# Shaping a minibinder against a NifU family protein

Our target is a SUF system NifU family Fe-S cluster assembly protein, from Bacteria candidate phyla: MNSIYQEIILEHYKNPHNFGTIKDPTKKTSAANPLCGDEIEIAILFKKNKVEEIKFKGRGCAISQASASILTDFVLGKVKDDLKKLDKDFMIKLLGIELGPNRIKCALLSLEALHKLIV

Our starting minibinder has 64 residues: GPRSREEVTRFIRRLVREALRRFESLDEAFIYVLLRLEDNGLAGRRFLEIFAETWRRVVERVSQ

Backbone model:
């Protein structure tokens, strides 16, 4: 593999970062893709308006799982208000690989769950 | 039954060749193989390591 992004995706699928639960989270949300049964839950702990801890769990294809792992790594330590700026184009750029149209939904599931946290 | 490293590698090489015929994008081909491994119950760390190594070899050969 000559693409660093392919290697990053594979590593996050093999050894997901931030997989698990938070005992007393500030907020917890979920998103599901009813067409394939994928489901991602994100729990987040905010302190001083920053992401102090973030965890995800769920079931889904390799792309949805790796995307959640990569996204949660990115948002750790970020300011809460900056999370509002994360969109589809950001997520695609963060993954850094070309996704076919059938895989974009998988890649965006964790972002959808994160958006629900921003109220 | 139990699958040897050689059998798994041969299977993965077939998937990679199929993916490269089907997709012009190396990224789409990579995703295709990864998802086919998952569907076949070959998404354990051992199998993914074999996939990573096989993929590197094939891509390096095509790129040269």
């Amino acid at each position: 593999m000559n693409s660093i992004y392919q290697e990053i995706i594979l590593e996050h699928y093999k050894n997901p970062h931030n997989f698990g639960t938070i005992k007393d989270p500030t907020k917890k949300t979920s998103a599901a893709n009813p067409l394939c049964g994928d489901e991602i839950e994100i729990a987040i702990l905010f302190k001083k308006n920053k992401v102090e801890e973030i965890k995800f769990k769920g079931r889904g294809c390799a792309i949805s799982q790796a995307s959640a792992s990569i996204l949660t790594d990115f948002v750790l330590g970020k300011v809460k208000d900056d999370l509002k700026k994360l969109d589809k184009d950001f997520m695609i750029k963060l993954l850094g690989i070309e996704l076919g149209p059938n895989r974009i939904k998988c890649a965006l599931l964790s972002l959808e769950a994160l958006h629900k946290l921003i109220v | 039954g139990p699958r040897s490293r050689e059998e798994v590698t041969r299977f993965i090489r077939r998937l990679v060749r199929e993916a490269l015929r089907r997709f012009e994008s190396l990224d789409e081909a990579f995703i295709y193989v990864l998802l086919r491994l998952e569907d076949n119950g070959l998404a354990g760390r051992r199998f993914l390591e074999i996939f990573a190594e096989t993929w590197r070899r094939v891509v390096e050969r095509v790129s040269q």

The site has two neighboring parts. One is a target helix carrying Gln6, Leu10, Tyr13 and Lys14, with Asn15 just beyond. The other gathers the target's Cys61, Ala62, Ile63 and Arg103 and its loop from Ile97 to Gly100. The binder's second helix spans both parts, while its third lies along the first.

Every structure and outcome here is computed, and none is measured. Each mutant carries swaps in the binder, made on the best design so far and compared with it.

## 1. Positions 27 and 28

We begin with aspartate 27 to glutamine and glutamate 28 to leucine. Asp27 hydrogen-bonds to the target's Gln6 and Glu98 backbone, and Glu28 to its Gly100 backbone.

Predicted affinity is sharply reduced, so we keep the starting design. The mutant has no reliable placement, perhaps because both carboxylates anchoring this end of the helix are gone.

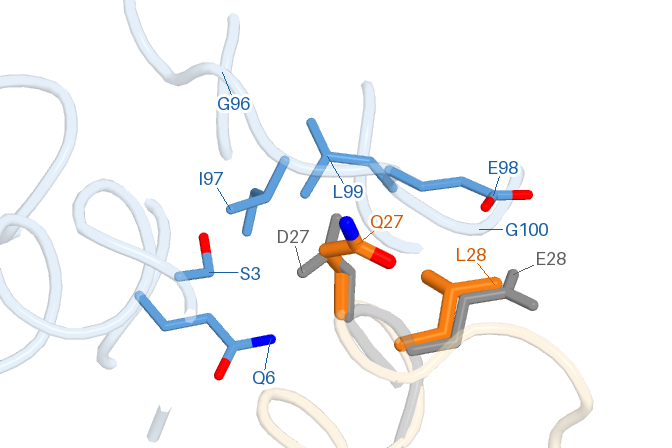
Aspartate 27 to glutamine and glutamate 28 to leucine, overlaid on the earlier pose near target Gln6, Glu98 and Gly100, with old side chains gray, new ones orange and target residues blue. The close-ups each come from a single predicted structure, whose polar contacts are dashed; the text follows the consensus of the predictions, so the two can differ.

## 2. Positions 26 and 35

Now take leucine 26 to glutamate and leucine 35 to aspartate. Leu26 grazes the target's Gln6, and Leu35 rests against its Arg103.

The predicted effect on binding is positive, and both swaps stay. Glu26 remains marginal, but Asp35 touches the target's Cys61, hydrogen-bonds to its Ala62 backbone and forms a salt bridge with Arg103. Binder Glu28 now pairs with that arginine too, so complementing its positive charge is the likely benefit.

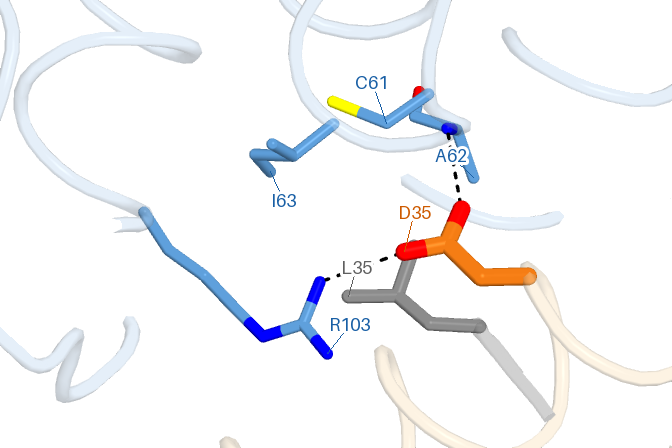
Leucine 35 to aspartate, with target Cys61, Ala62 and Arg103.

## 3. Positions 26, 34 and 38

Here we try glutamate 26 to leucine, leucine 34 to phenylalanine and glutamate 38 to lysine. Glu26 skims the target's Gln6, Leu34 nestles against its Tyr13 and Ala62, and Glu38 hydrogen-bonds to Tyr13.

The result is a large predicted loss in binding, and we discard the mutant. No dependable pose emerges. The larger ring may crowd the interface, or the charge reversal may be unwelcome.

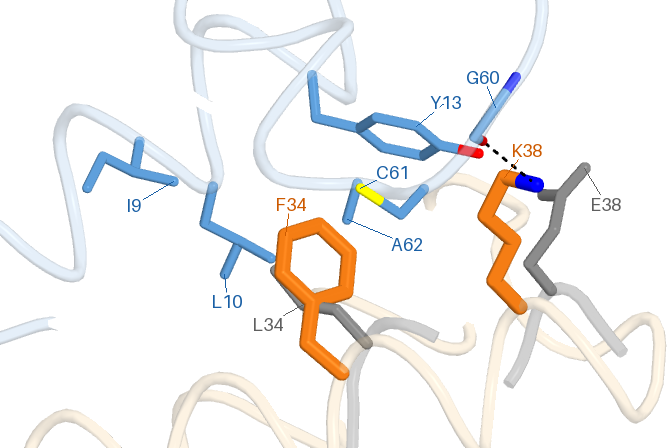
Leucine 34 to phenylalanine and glutamate 38 to lysine, near target Tyr13 and Ala62.

## 4. Positions 30, 49 and 59

Next come phenylalanine 30 to leucine, glutamate 49 to proline and valine 59 to isoleucine. Phe30 lies against the target's Gln6 and Leu10, while Glu49 and Val59 only brush its Lys14 and Met1, respectively.

For predicted binding, the combination is detrimental, and we leave it. Leu30 keeps both contacts, but binder Arg45 loses the target's Lys14 and Asn15, and binder Leu48 loses Leu10. Proline, lacking a backbone hydrogen to donate, may distort the third helix.

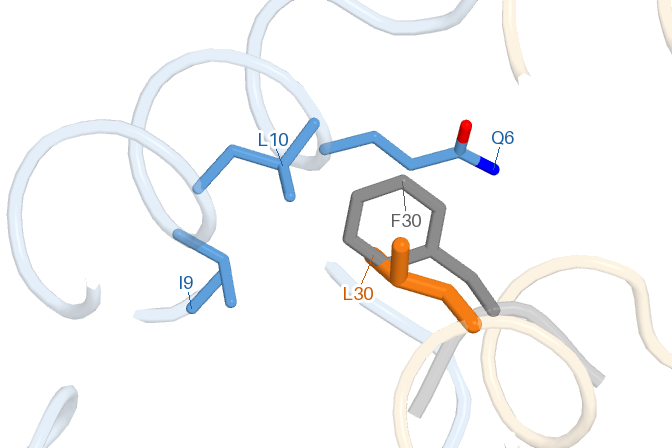
Phenylalanine 30 to leucine, with target Gln6 and Leu10.

## 5. Positions 45 and 56

Consider arginine 45 to lysine and arginine 56 to lysine. Arg45 touches the target's Lys14 and hydrogen-bonds to its Asn15, and Arg56 touches its Asn2.

The pair makes the binder stickier in the prediction, and we carry it forward. Lys45 preserves the old contacts, while Lys56 forms a salt bridge with the target's Glu7. That charge pair may help, though neither swap is tested alone.

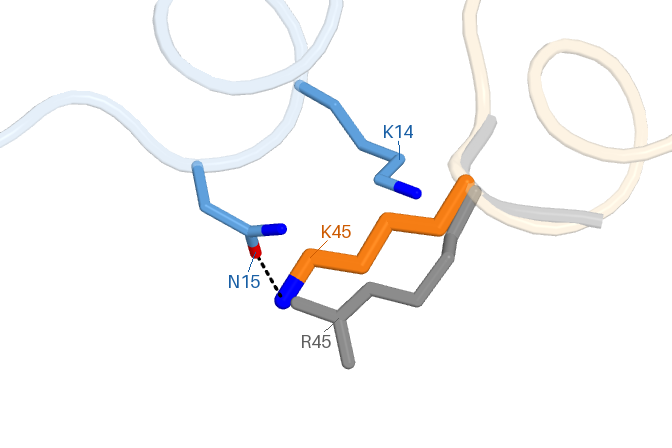
Arginine 45 to lysine, with target Lys14 and Asn15.

## 6. Positions 30 and 38

This mutant combines phenylalanine 30 to arginine with glutamate 38 to lysine. Phe30 covers the target's Gln6 and Leu10, and Glu38 bonds to its Tyr13.

The computed verdict is much weaker binding, so neither swap stays. The complex is left uncertain. A charge beside the target's leucine could be costly, although Lys38 also featured in mutant 3.

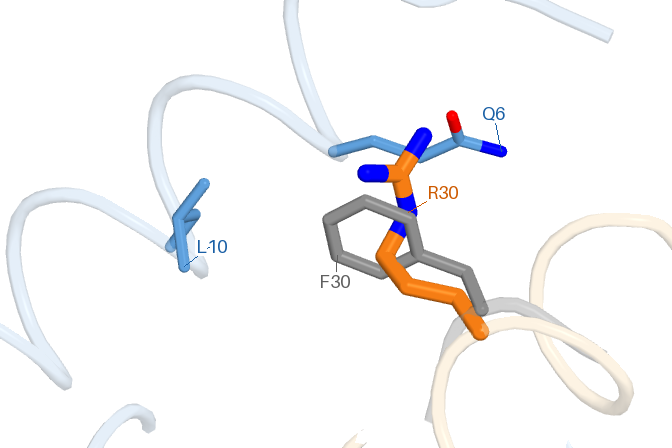
Phenylalanine 30 to arginine, overlaid on the earlier pose near target Gln6 and Leu10.

## 7. Positions 31, 38 and 62

We turn to isoleucine 31 to leucine, glutamate 38 to proline and valine 62 to leucine. Ile31 sits against the target's Ile63, Ile97 and Arg103. Glu38 bonds to its Tyr13, and Val62 makes no lasting contact.

Predicted affinity improves, and we adopt all three. Leu31 keeps the same partners, Pro38 and Leu62 stay clear of the target, and binder Asn40 gains a hydrogen bond to the Tyr13 backbone. Leucine may fit better, but the contacts don't settle the cause. The Glu38 hydrogen bond, at least, looks dispensable.

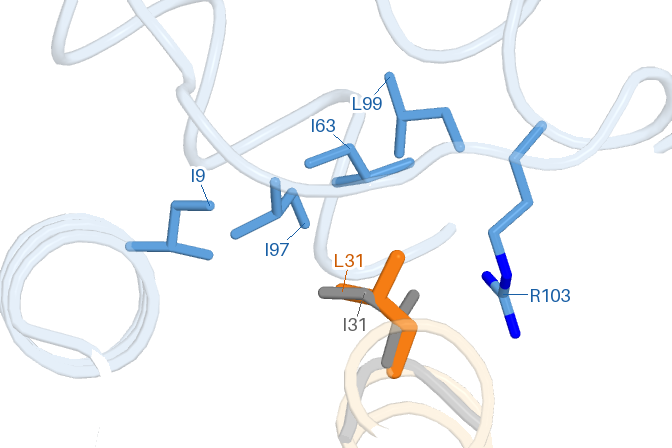
Isoleucine 31 to leucine, with target Ile63, Ile97 and Arg103.

## 8. Positions 25 and 32

What about serine 25 to leucine and tyrosine 32 to glutamine? Ser25, in a loop, hydrogen-bonds to the target's Glu98, and Tyr32 just reaches its Arg103.

The predicted effect on binding is strongly negative, and we drop both. The binder adopts a different pose, with Leu25 grazing the target's Ile4 and Gln32 out of contact. Losing the serine hydroxyl may release an anchor.

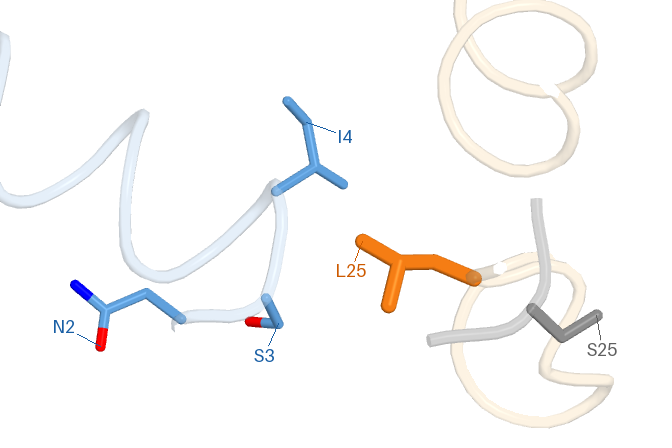
Serine 25 to leucine, with the old binder overlaid on the new pose near target Asn2, Ser3 and Ile4.

## 9. Positions 26 and 31

Now we try glutamate 26 to glutamine and leucine 31 to glutamine. Glu26 by now hydrogen-bonds to the target's Gln6, and Leu31 meets its Ile63, Ile97 and Arg103.

Predicted binding falls far below the best design so far, which stands. Gln26 touches the target's Met1, and Gln31 trades its packing for a bond to the Glu98 backbone. Binder Ser25 and Glu28 lose polar contacts too. An amide probably suits those two isoleucines poorly.

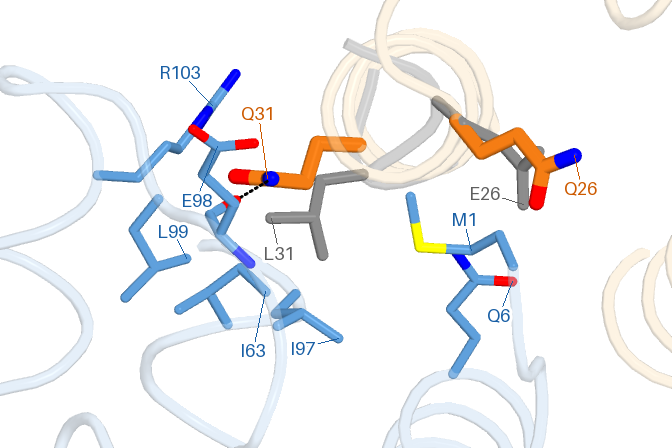
Leucine 31 to glutamine and glutamate 26 to glutamine, near target Met1, Gln6, Ile63, Ile97 and Glu98.

## 10. Positions 25 and 27

Take serine 25 to alanine and aspartate 27 to glycine. Ser25 bonds to the target's Glu98, while Asp27 bonds to that residue's backbone and to Gln6, and touches Ile97.

For predicted binding, this is highly detrimental, and we move on without it. No convincing pose remains. Neither new side chain can hydrogen-bond, and glycine may also loosen the helix.

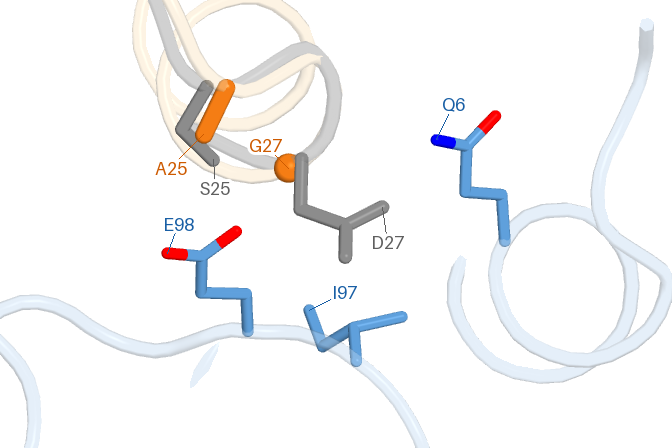
Aspartate 27 to glycine and serine 25 to alanine, overlaid on the earlier pose near target Gln6, Ile97 and Glu98.

## 11. Positions 30, 45 and 59

Here we have phenylalanine 30 to aspartate, lysine 45 to leucine and valine 59 to isoleucine. Phe30 rests on the target's Gln6, Lys45 meets its Lys14 and Asn15, and Val59 now touches its Met1, with a hydrogen bond between their backbones.

The modelled binder is far less sticky, so we set it aside. Its placement is unresolved. Aspartate gives up the ring's packing surface and leucine cannot bond to Asn15, and either could matter.

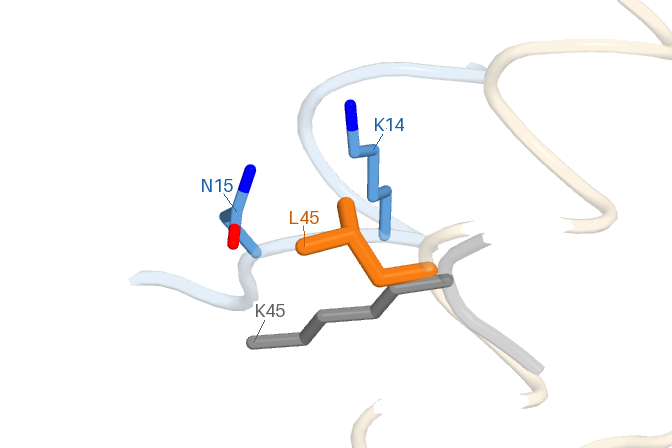
Lysine 45 to leucine, overlaid on the earlier pose near target Lys14 and Asn15.

## 12. Positions 27 and 30

Next are aspartate 27 to tryptophan and phenylalanine 30 to glutamate. Both original residues meet the target's Gln6, and Asp27 also reaches its Ile97 and Glu98.

The verdict on predicted binding is much worse, and neither swap is kept. Without a trustworthy pose, we can only suspect that tryptophan disrupts a compact polar network while glutamate puts charge where a hydrophobic ring fits.

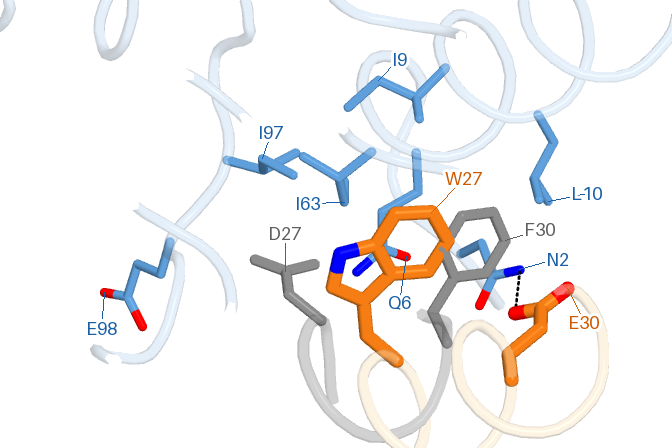
Aspartate 27 to tryptophan and phenylalanine 30 to glutamate, near target Gln6, Leu10, Ile97 and Glu98.

## 13. Positions 28 and 31

Consider glutamate 28 to glutamine and leucine 31 to glutamine. Glu28 bonds to the target's Gly100 backbone and pairs with its Arg103, and Leu31 lies against Ile63, Ile97 and Arg103.

Predicted affinity drops steeply, and we pass on this mutant. Gln28 bonds to the target's Glu98 but loses the salt bridge. Gln31 still touches both isoleucines and bonds to the Glu98 and Gly100 backbone. These hydrogen bonds apparently cannot make up for lost charge and hydrophobicity.

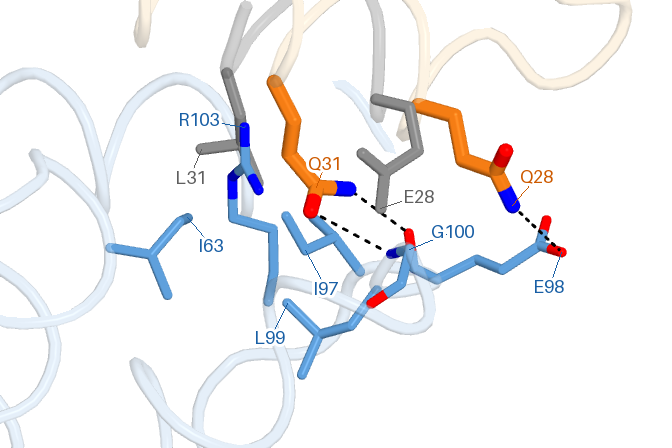
Leucine 31 to glutamine and glutamate 28 to glutamine, near target Ile63, Ile97, Glu98, Gly100 and Arg103.

## 14. Positions 28 and 30

Now come glutamate 28 to tyrosine and phenylalanine 30 to glutamine. Glu28 engages the target's Gly100 and Arg103, and Phe30 its Gln6.

The expected effect on binding is severely negative, so both are dropped. No clear arrangement is found. Tyrosine cannot form the salt bridge, and glutamine offers less hydrophobic surface, so both may contribute.

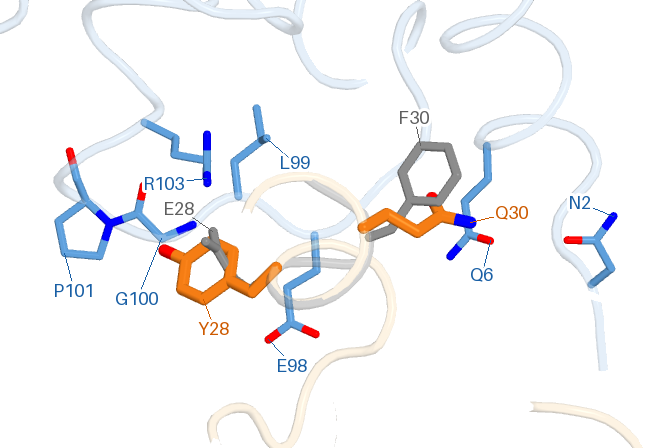
Glutamate 28 to tyrosine and phenylalanine 30 to glutamine, overlaid on the earlier pose near target Gln6, Gly100 and Arg103.

## 15. Positions 28 and 48

We try glutamate 28 to isoleucine and leucine 48 to glutamine. Glu28 holds the target's Gly100 and Arg103, while Leu48 tucks against its Leu10, Tyr13 and Lys14.

We see a large predicted loss in binding, and keep neither. The pose is indeterminate. Plausibly both parts of the site suffer, one losing a charge pair and the other a hydrophobic contact.

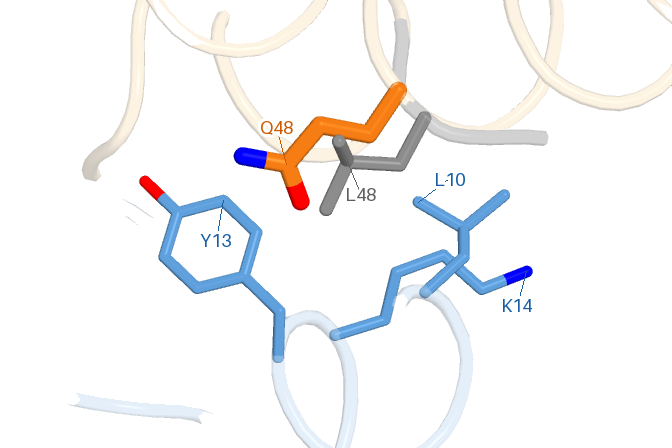
Leucine 48 to glutamine, with target Leu10, Tyr13 and Lys14.

## 16. Positions 40 and 49

Here the swaps are asparagine 40 to histidine and glutamate 49 to aspartate. Asn40 bonds to the target's Tyr13 backbone and touches its Lys14, which Glu49 only skims.

For predicted binding, the pair is beneficial, and it joins the best design so far. His40 makes no lasting contact, but Asp49 forms a salt bridge with the target's Lys14, and binder Leu34 gains Leu10. The shorter acid may position its charge better.

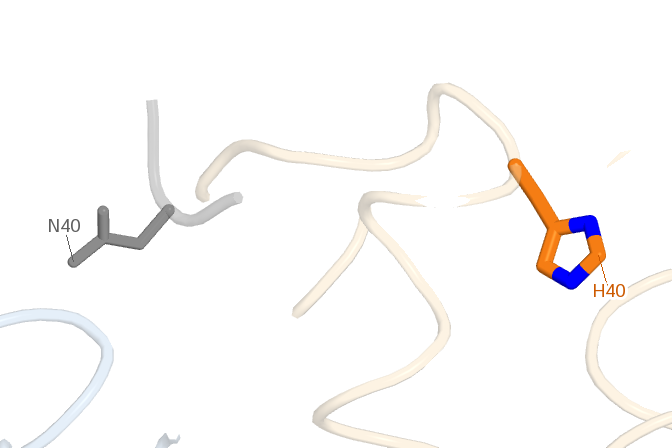
Asparagine 40 to histidine, with the old binder overlaid on the new pose and no target residue close enough to draw.

## 17. Positions 30 and 49

Take phenylalanine 30 to aspartate and aspartate 49 to glutamate. Phe30 leans on the target's Gln6, and Asp49 pairs with its Lys14.

The binder is predicted to be much less sticky, so we decline both swaps. It finds no reliable pose. Since earlier designs dock with Glu49, suspicion falls mainly on the charge replacing Phe30.

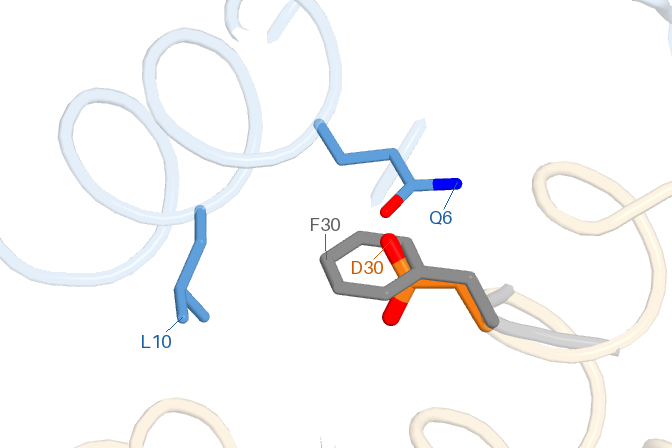
Phenylalanine 30 to aspartate, overlaid on the earlier pose near target Gln6 and Leu10.

## 18. Positions 45 and 54

Next we make lysine 45 to proline and threonine 54 to valine. Lys45 touches the target's Lys14 and bonds to its Asn15, whereas Thr54 has no stable contact.

The computed verdict is weaker binding, and we leave this mutant behind. Neither new residue holds on to the target, and binder Leu34 loses the target's Leu10. The missing contacts at position 45 are the likeliest cause.

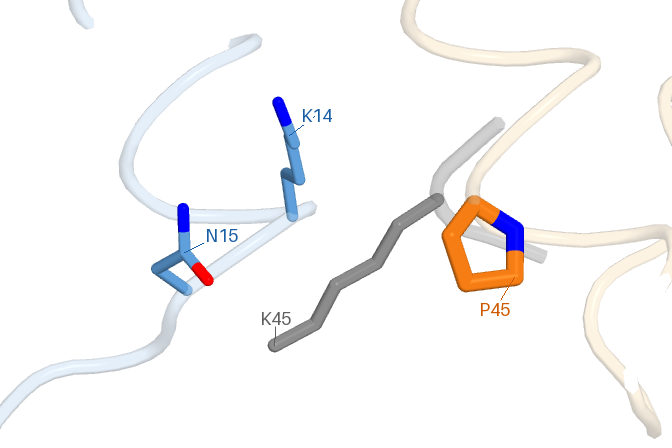
Lysine 45 to proline, with target Lys14 and Asn15.

## 19. Positions 28 and 30

Consider glutamate 28 to arginine and phenylalanine 30 to leucine. Glu28 meets the target's Gly100 and Arg103, and Phe30 its Gln6.

Predicted affinity is greatly reduced, and neither swap stays. No credible pose appears. Leu30 still allowed docking in mutant 4, so repulsion between the new arginine and the target's Arg103 is the stronger suspect.

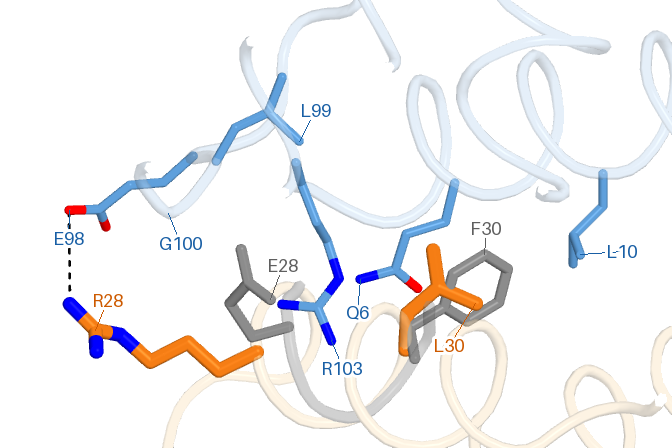
Glutamate 28 to arginine and phenylalanine 30 to leucine, near target Gln6, Leu10, Gly100 and Arg103.

## What this target wants

The best design overall is mutant 16, which also carries the swaps of mutants 2, 5 and 7: GPRSREEVTRFIRRLVREALRRFESEDEAFLYVLDRLPDHGLAGKRFLDIFAETWKRVVERLSQ

Its interface is modelled with confidence, and its predicted binding is far better than at the start.

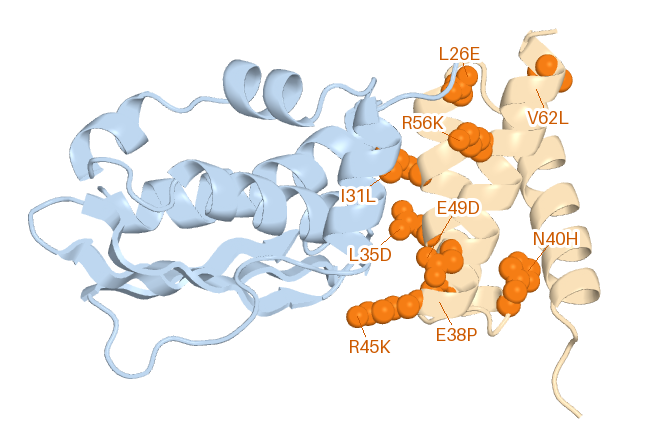
The final complex, with the target pale blue, the binder pale orange and side chains that differ from the start as orange spheres.

Because the swaps come in groups, the preferences at single positions are inferences. The predictions favor a hydrophobic center on the binder: Leu31 against the target's Ile63 and Ile97, Phe30 against Gln6, and Leu34 and Leu48 against Leu10 and Tyr13. Binder Phe51 and Trp55, never swapped, add contacts with Leu10 and Gln6, respectively.

Around that center, they favor matched polar groups. Binder Glu28 and Asp35 pair with the target's Arg103, and Asp49 with its Lys14. Binder Ser25, Glu26 and Asp27 supply hydrogen bonds to the target's Glu98 or Gln6, and Lys45 reaches its Asn15.

The predictions argue against polar or charged side chains at binder positions 30, 31 and 48, against giving up Ser25 or the acids at 27 and 28, and against proline at 45 or 49 in the third helix.